# Side-chain changes in an antibody Fv against a Microvirga DUF6894 protein

The target is a DUF6894 domain-containing protein from Microvirga, or possibly one domain of it: MRYYFHLVSDQTQFLDHTGLDIPDLATAKDEVQNTLAQLRRTMDDVEDWAGWRLEVVSSEGSLLCSVSLMATVH

The starting design is an antibody Fv: VH: EVQLVESGGGLVQPGGSLRLSCAASGFDIIILHMHWVRQAPGKGLEWVGALHLIGSPYYNSNLKSRFTISRDTSKNTVYLQMNSLRAEDTAVYYCAREIVIEEGKLKEYWGQGTLVTVSS VL: DIQMTQSPSSLSASVGDRVTITCRASESIDSDLSWYQQKPGKAPKLLIYNANILASGVPSRFSGSGSGTDFTLTISSLQPEDFATYYCKQHYKSPYTFGQGTKVEIK

A model of the two together, with the target as the first chain:
Amino acid sequence: MRYYFHLVSDQTQFLDHTGLDIPDLATAKDEVQNTLAQLRRTMDDVEDWAGWRLEVVSSEGSLLCSVSLMATVH
Amino acid sequence: EVQLVESGGGLVQPGGSLRLSCAASGFDIIILHMHWVRQAPGKGLEWVGALHLIGSPYYNSNLKSRFTISRDTSKNTVYLQMNSLRAEDTAVYYCAREIVIEEGKLKEYWGQGTLVTVSS
Amino acid sequence: DIQMTQSPSSLSASVGDRVTITCRASESIDSDLSWYQQKPGKAPKLLIYNANILASGVPSRFSGSGSGTDFTLTISSLQPEDFATYYCKQHYKSPYTFGQGTKVEIK
Repeated sequence: MRYYFHLVSDQTQFLDHTGLDIPDLATAKDEVQNTLAQLRRTMDDVEDWAGWRLEVVSSEGSLLCSVSLMATVH
Repeated sequence: EVQLVESGGGLVQPGGSLRLSCAASGFDIIILHMHWVRQAPGKGLEWVGALHLIGSPYYNSNLKSRFTISRDTSKNTVYLQMNSLRAEDTAVYYCAREIVIEEGKLKEYWGQGTLVTVSS
Repeated sequence: DIQMTQSPSSLSASVGDRVTITCRASESIDSDLSWYQQKPGKAPKLLIYNANILASGVPSRFSGSGSGTDFTLTISSLQPEDFATYYCKQHYKSPYTFGQGTKVEIK
């Protein structure tokens, strides 16, 4: 299926106009977690990313999941 | 301050290979699509390809068999690997950050370009 | 691929003139068209995003209009710093494509 990956906050949005063909939502969520793990390793000040999230959206425009960059460790 | 600096251009023989770099500062490249655009001398602009924020590249269909876009997030750098170079690949190569809205303002950033010359 | 055709390819104009440049897409691109200005030896600069939205710092004498296949860039009163080459670009679908450019020269 084709999924779209938007990086958004209340003030800024980076919309994915291209999307990626990925087998299922579970795999798409894994790609999001891998991307966020890489981003967290390179961040100098994690507080600058408060309120940011990576959204997975279907080809029909439905929000399928949203993962905060500042997700709680618990 | 956002800056993009291309490097790696130069003179290369037909059939040769060259890797261009785009070093970014002032933002983390993993969060945005990064684009390559080229311009042959005296000619117009041509989109080469981009790297999706999830890390998957996508290309101008005529170039994808010979060109590869990648990144090294630890160096905040995007690469354009060019193989089997031809005379028509002679151009200035620009990297550009995807257009975003920051505080209600449209922002865009381009590097200065790096010249690639393919000549025997 | 979506072909972008600009008219005219070049024009000569005087300071104060109203200048109009058109761009036609080979298929509908909704409003997913941007306009760029480029001066010799410089990277392109974004003027207009999504057909009619001015980029940050762009003077109000620049405006854009259109949707579907036919788009227009207008400079209401040409200034000395506006002599440059102008490009349209579609970002409706990959591969993204530019028009061939319009060179605006001093008369």

Binder residues carry the prefix H: for the heavy chain or L: for the light chain, and target residues carry none. Numbering is sequential along each chain and follows no antibody scheme.

The site combines strand residues such as Phe5, Leu7 and Leu20, helical residues such as Thr35, Gln38, Leu39 and Trp49, and a loop spanning Gln13 to Gly19. The starting design meets it with all three heavy-chain CDRs. All structures and binding effects described here are computed, and confirming them would take experiments. Each round is compared with the working design, the best found up to that point.

## Round 1: H:H33M

Scoring H:H33M, in CDR-H1, suggests essentially unchanged binding. H:His33 rests against Phe14 and Asp16, whereas methionine only grazes Asp16 and Thr18, and H:Asp28 loses its hydrogen bond to Thr42. These lost contacts appear to contribute little. The change is not kept.

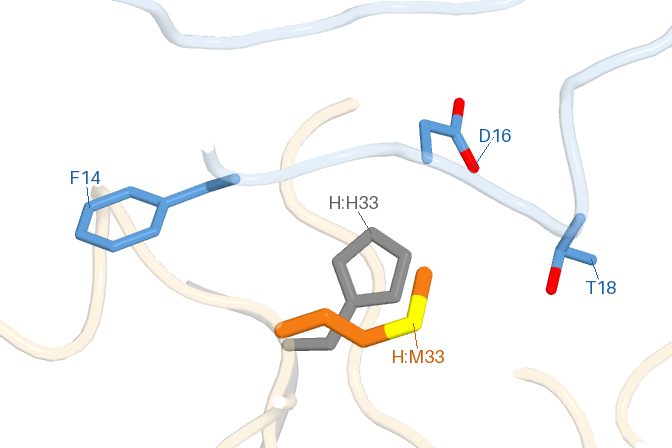
H:H33M beside Phe14, Asp16 and Thr18, with the old side chain in gray, the new one in orange and target residues in blue. These views use one predicted model apiece and draw its polar contacts as dashes; the description keeps to bonds found in a majority of the models.

## Round 2: H:L32Y and H:I99G

Together, H:L32Y in CDR-H1 and H:I99G in CDR-H3 are predicted to leave the Fv an equally good binder. Tyrosine lies against Phe14 as leucine does, while position 99 trades a faint contact with Phe14 for one with His17. The pose shifts, forming hydrogen bonds to Thr18 and Arg2 but giving up contacts with Asp16, Leu39 and Thr42. Gains and losses may cancel, and neither change is kept.

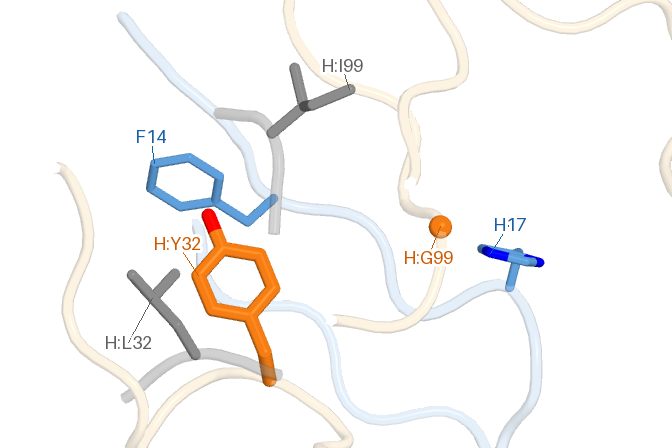
H:L32Y and H:I99G with Phe14 and His17.

## Round 3: H:I31V

Against the working design, H:I31V likely ties on predicted binding. In CDR-H1, H:Ile31 meets a hydrophobic cluster of Leu7, Leu39 and Trp49. The shorter valine retains the first two and touches Phe14 in place of Trp49, so either branched side chain seems to serve. Isoleucine stays.

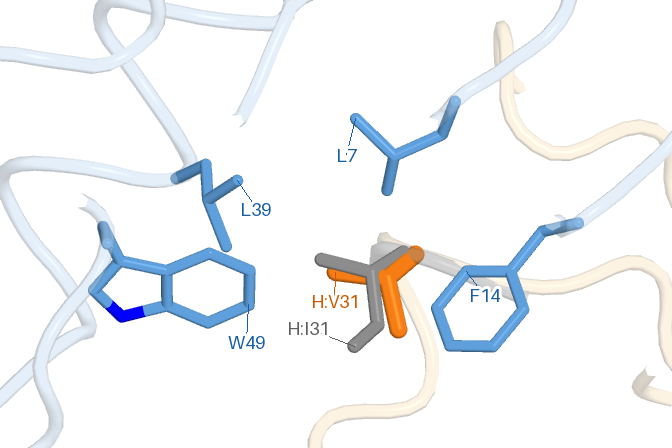
H:I31V among Leu7, Phe14, Leu39 and Trp49.

## Round 4: H:I30N and H:L53F

Scoring H:I30N in CDR-H1 with H:L53F in CDR-H2 suggests little difference in binding. Beforehand, H:Ile30 lies along Thr35, Gln38 and Leu39, and H:Leu53 contacts Phe14. The variant cannot be placed reliably on the target, so its contacts offer no explanation. The pair is set aside.

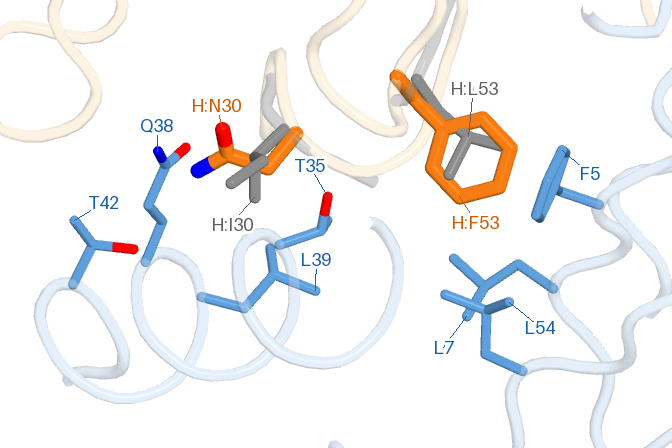
H:I30N and H:L53F with Phe5, Leu7, Thr35, Gln38 and Leu39.

## Round 5: H:H33N and H:L53Y

H:H33N and H:L53Y together are predicted to make the Fv a stronger binder. Asparagine replaces the histidine's packing against Phe14 and Asp16 with a hydrogen bond to Asp16, whose carboxylate suits an amide donor. Position 53 leaves Phe14, and its new tyrosine settles against Phe5, Leu7 and Thr35 while hydrogen bonding to the Phe5 backbone.

Nearby, H:His52 gains contacts with Thr18 and Gly19, and H:Tyr58 with Leu20, although the bond from H:Asp28 to Thr42 is lost. A large ring on a mostly nonpolar patch and a well-matched polar contact could both help, and this round cannot separate them. Both changes enter the working design.

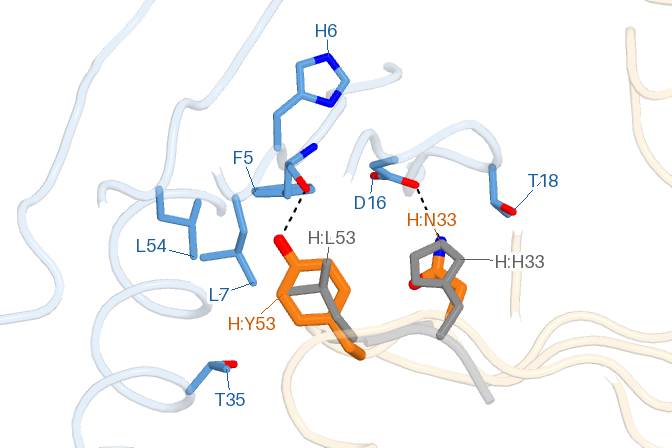
H:H33N and H:L53Y with Phe5, Leu7, Asp16, Thr18 and Thr35.

## Round 6: H:L32I and H:Y53L

Against the working design, H:L32I with H:Y53L is expected to lose on binding. Isoleucine preserves the Phe14 contact at position 32. Leucine at 53, however, gives up Phe5, Leu7, Thr35 and the backbone hydrogen bond, lying instead against the charged Asp16. A new contact between H:Ile101 and Leu15 does not make up the difference. Loss of the ring is the likelier cause, though it is not isolated, and both changes are discarded.

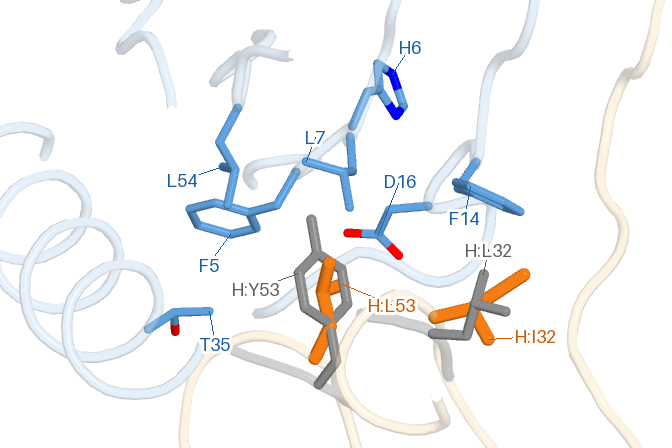
H:L32I and H:Y53L with Phe5, Leu7, Phe14, Asp16 and Thr35.

## Round 7: L:H91Y

Scoring L:H91Y, in CDR-L3, suggests that binding stays about the same. The histidine only brushes His17 and the tyrosine finds no lasting partner, consistent with a peripheral position in this design. Histidine is retained.

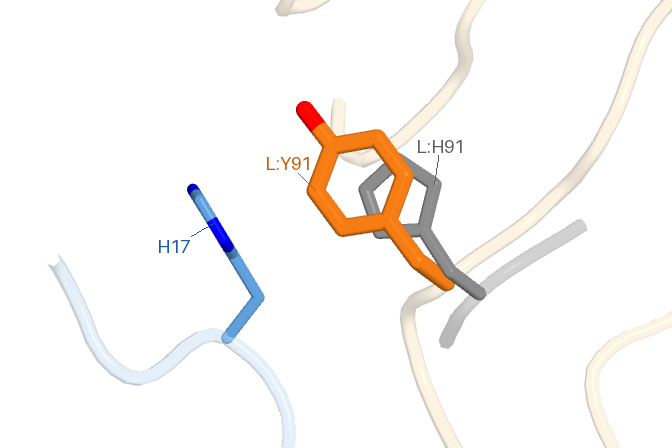
L:H91Y near His17.

## Round 8: H:Y53F

H:Y53F is predicted to leave the Fv about as good a binder. Phenylalanine keeps the contact with Phe5 but loses the backbone hydrogen bond and the packing against Leu7 and Thr35. Read alongside round 6, this suggests that the aromatic ring matters more than its hydroxyl. The working design keeps tyrosine.

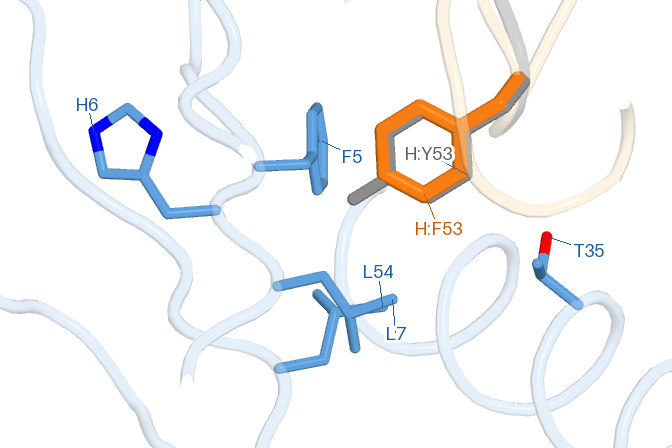
H:Y53F with Phe5, His6, Leu7 and Thr35.

## Round 9: H:Y58L

Against the working design, H:Y58L in CDR-H2 likely wins on predicted binding. The tyrosine lies against Thr18 and Leu20 and hydrogen bonds to the Asp21 backbone, whereas leucine merely skims Thr18 and Gly19. These reduced contacts do not explain the gain. A smaller side chain may let the surrounding surfaces settle more easily, but that is conjecture. The change is carried forward.

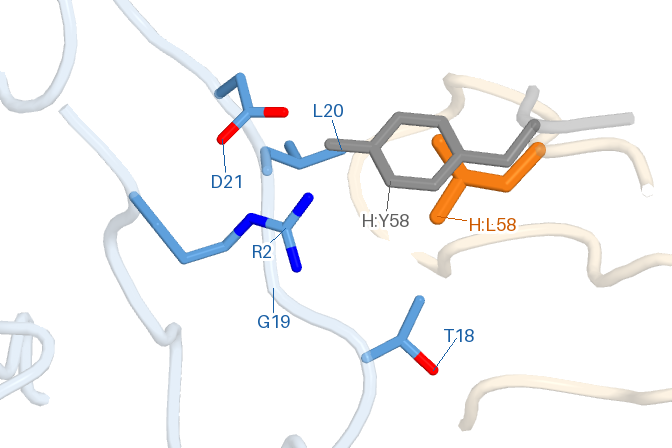
H:Y58L with Thr18, Gly19, Leu20 and Asp21.

## Round 10: L:Y96G

Scoring L:Y96G, in CDR-L3, suggests no appreciable effect on binding. L:Tyr96 hydrogen bonds to the backbone of His17 and Thr18, and glycine makes no stable contact. Around His17, H:Glu98 and L:His91 gain contacts while H:Ile99 loses one, and H:Ile101 comes against Gln13. The tyrosine's bonds appear dispensable, but removing them brings no benefit, so it stays.

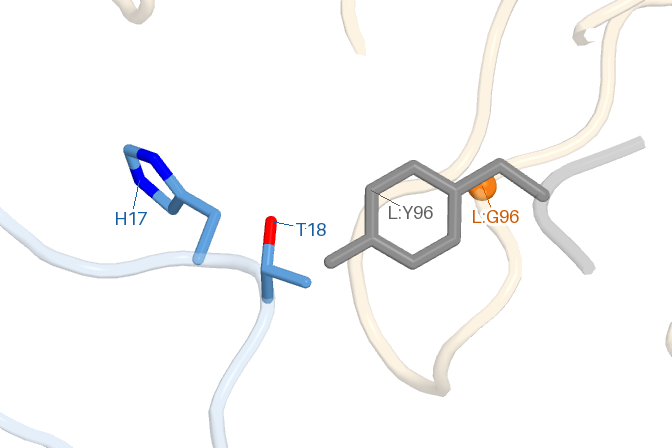
L:Y96G beside His17 and Thr18.

## Round 11: H:E98T

H:E98T, in CDR-H3, is predicted to leave the Fv a weaker binder. Although H:Glu98 sits near the like charge of Asp16, it rests against His17 and hydrogen bonds to both the His17 backbone and Thr18. Threonine, probably too short to reach, holds none of these.

H:Leu106 picks up His17, but H:Ile31 loses Trp49, H:Leu32 loses Phe14, and H:Ile101 loses a backbone hydrogen bond with Gln13. The glutamate's hold on the loop seems to outweigh any repulsion, and it is retained.

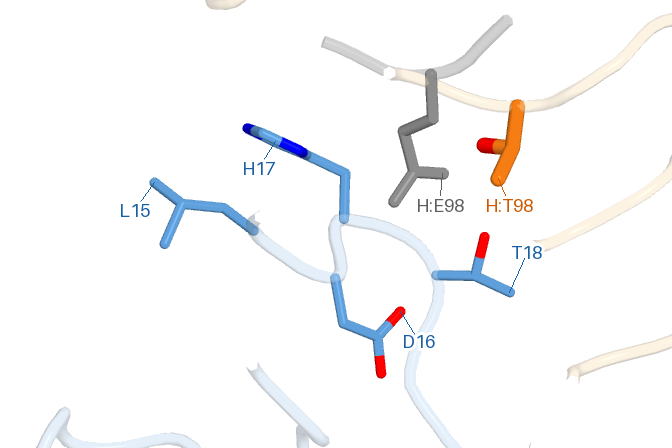
H:E98T with Leu15, Asp16, His17 and Thr18.

## Round 12: L:Y96N

Against the working design, L:Y96N is expected to tie on binding. Asparagine is polar but much shorter than tyrosine, and it keeps neither bond to the backbone of His17 and Thr18. As with glycine, the loss appears to cost little. The change is not adopted.

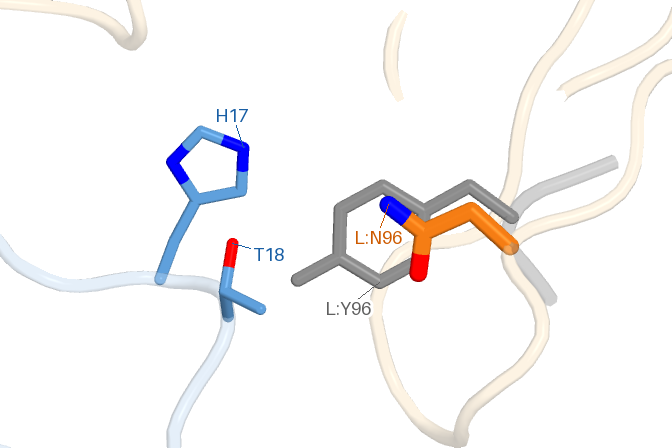
L:Y96N beside His17 and Thr18.

## Round 13: L:Y96F

Scoring L:Y96F suggests much the same binding. Without the hydroxyl, the ring leans on Thr18 and forms no hydrogen bonds. Since glycine, asparagine and phenylalanine all roughly match tyrosine, neither ring nor hydroxyl seems important here. The working design is unchanged.

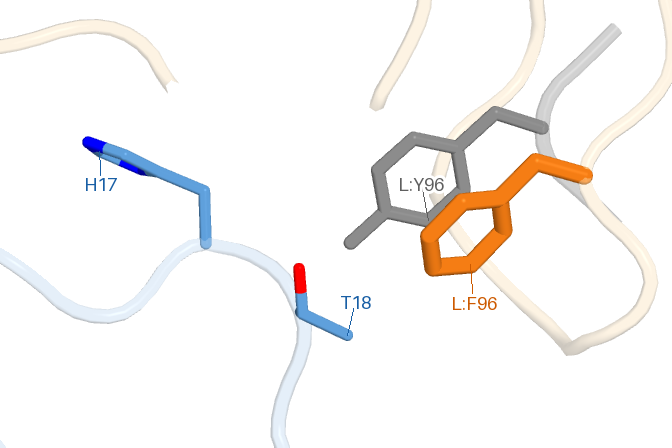
L:Y96F beside His17 and Thr18.

## Round 14: H:I54V

H:I54V, in CDR-H2, is predicted to leave the Fv a stronger binder. Isoleucine touches Phe5, Leu20, Glu31 and Thr35. Valine keeps only the helical pair, Glu31 and Thr35, and its backbone gains a hydrogen bond to Gln38.

H:Ser56 now reaches Leu20, while H:His52 loses Thr18 and CDR-H3 loses backbone hydrogen bonds with Gln11 and Gln13. Trimming one carbon may let CDR-H2 sit better against the helix, enough to offset those losses. The change joins the working design.

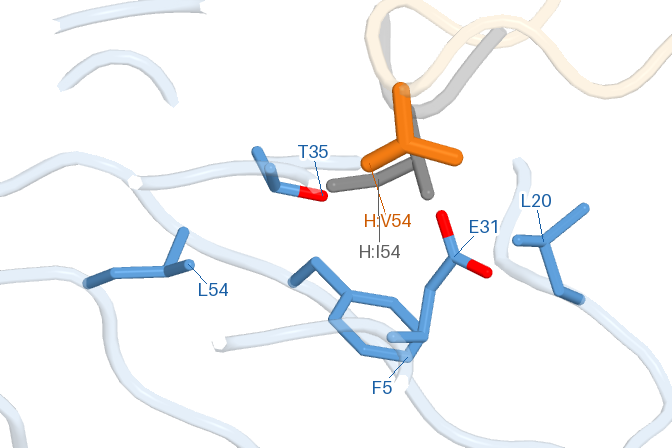
H:I54V with Phe5, Leu20, Glu31 and Thr35.

## Round 15: L:H91Y

Against a working design that now includes H:Y58L and H:I54V, L:H91Y likely loses on predicted binding. The histidine has no stable target contact, whereas tyrosine reaches His17. H:Tyr53 gains a backbone hydrogen bond to Gln38 and H:Ile101 re-engages Gln13, but H:His35 loses its hydrogen bond to Thr18, and both H:Ser56 and H:Leu58 leave Leu20.

The same change is neutral in round 7, so its effect appears to depend on context, with the larger ring perhaps disturbing how the remodelled CDR-H2 sits. It is not kept.

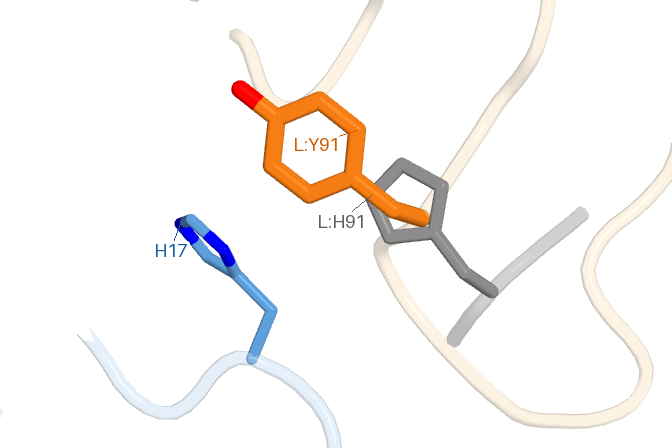
L:H91Y shown with His17.

## The final design

The best design is that of round 14, carrying H:H33N, H:L53Y, H:I54V and H:Y58L: VH: EVQLVESGGGLVQPGGSLRLSCAASGFDIIILNMHWVRQAPGKGLEWVGALHYVGSPLYNSNLKSRFTISRDTSKNTVYLQMNSLRAEDTAVYYCAREIVIEEGKLKEYWGQGTLVTVSS VL: DIQMTQSPSSLSASVGDRVTITCRASESIDSDLSWYQQKPGKAPKLLIYNANILASGVPSRFSGSGSGTDFTLTISSLQPEDFATYYCKQHYKSPYTFGQGTKVEIK

It is predicted to bind far better than the starting design, although its modelled interface is only moderately certain.

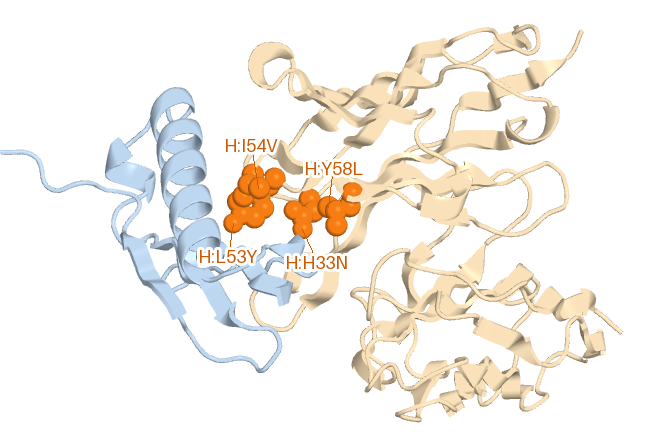
The whole final complex, with the target in pale blue, the binder in pale orange and side chains that differ from the start as orange spheres.

## What this target wants from a binder

The predictions favor an interface led by the heavy chain, with CDR-H2 spanning the strands and helix. They point to an aromatic ring at H:53 against Phe5, where tyrosine and phenylalanine do about equally well. They prefer valine to isoleucine at H:54, beside Glu31 and Thr35, and leucine to tyrosine at H:58, beside Thr18 and Leu20. Hydrophobic side chains at H:30 to H:32 and H:100 cover Leu7, Phe14, Leu39 and Trp49, with some apparent latitude in shape.

Along the loop from Asp16 to Thr18, the favored design supplies polar partners. H:Asn33 and H:His52 hydrogen bond to Asp16, though the asparagine's own contribution is not isolated. H:His35 bonds to Thr18, and the long side chain of H:Glu98 holds both His17 and Thr18. By contrast, L:96 tolerates every replacement tried.

The predictions argue against shortening H:Glu98 to threonine, against tyrosine at L:91 once CDR-H2 carries its smaller side chains, and probably against giving up the ring at H:53. On this surface, a side chain that makes more contacts does not necessarily improve predicted binding.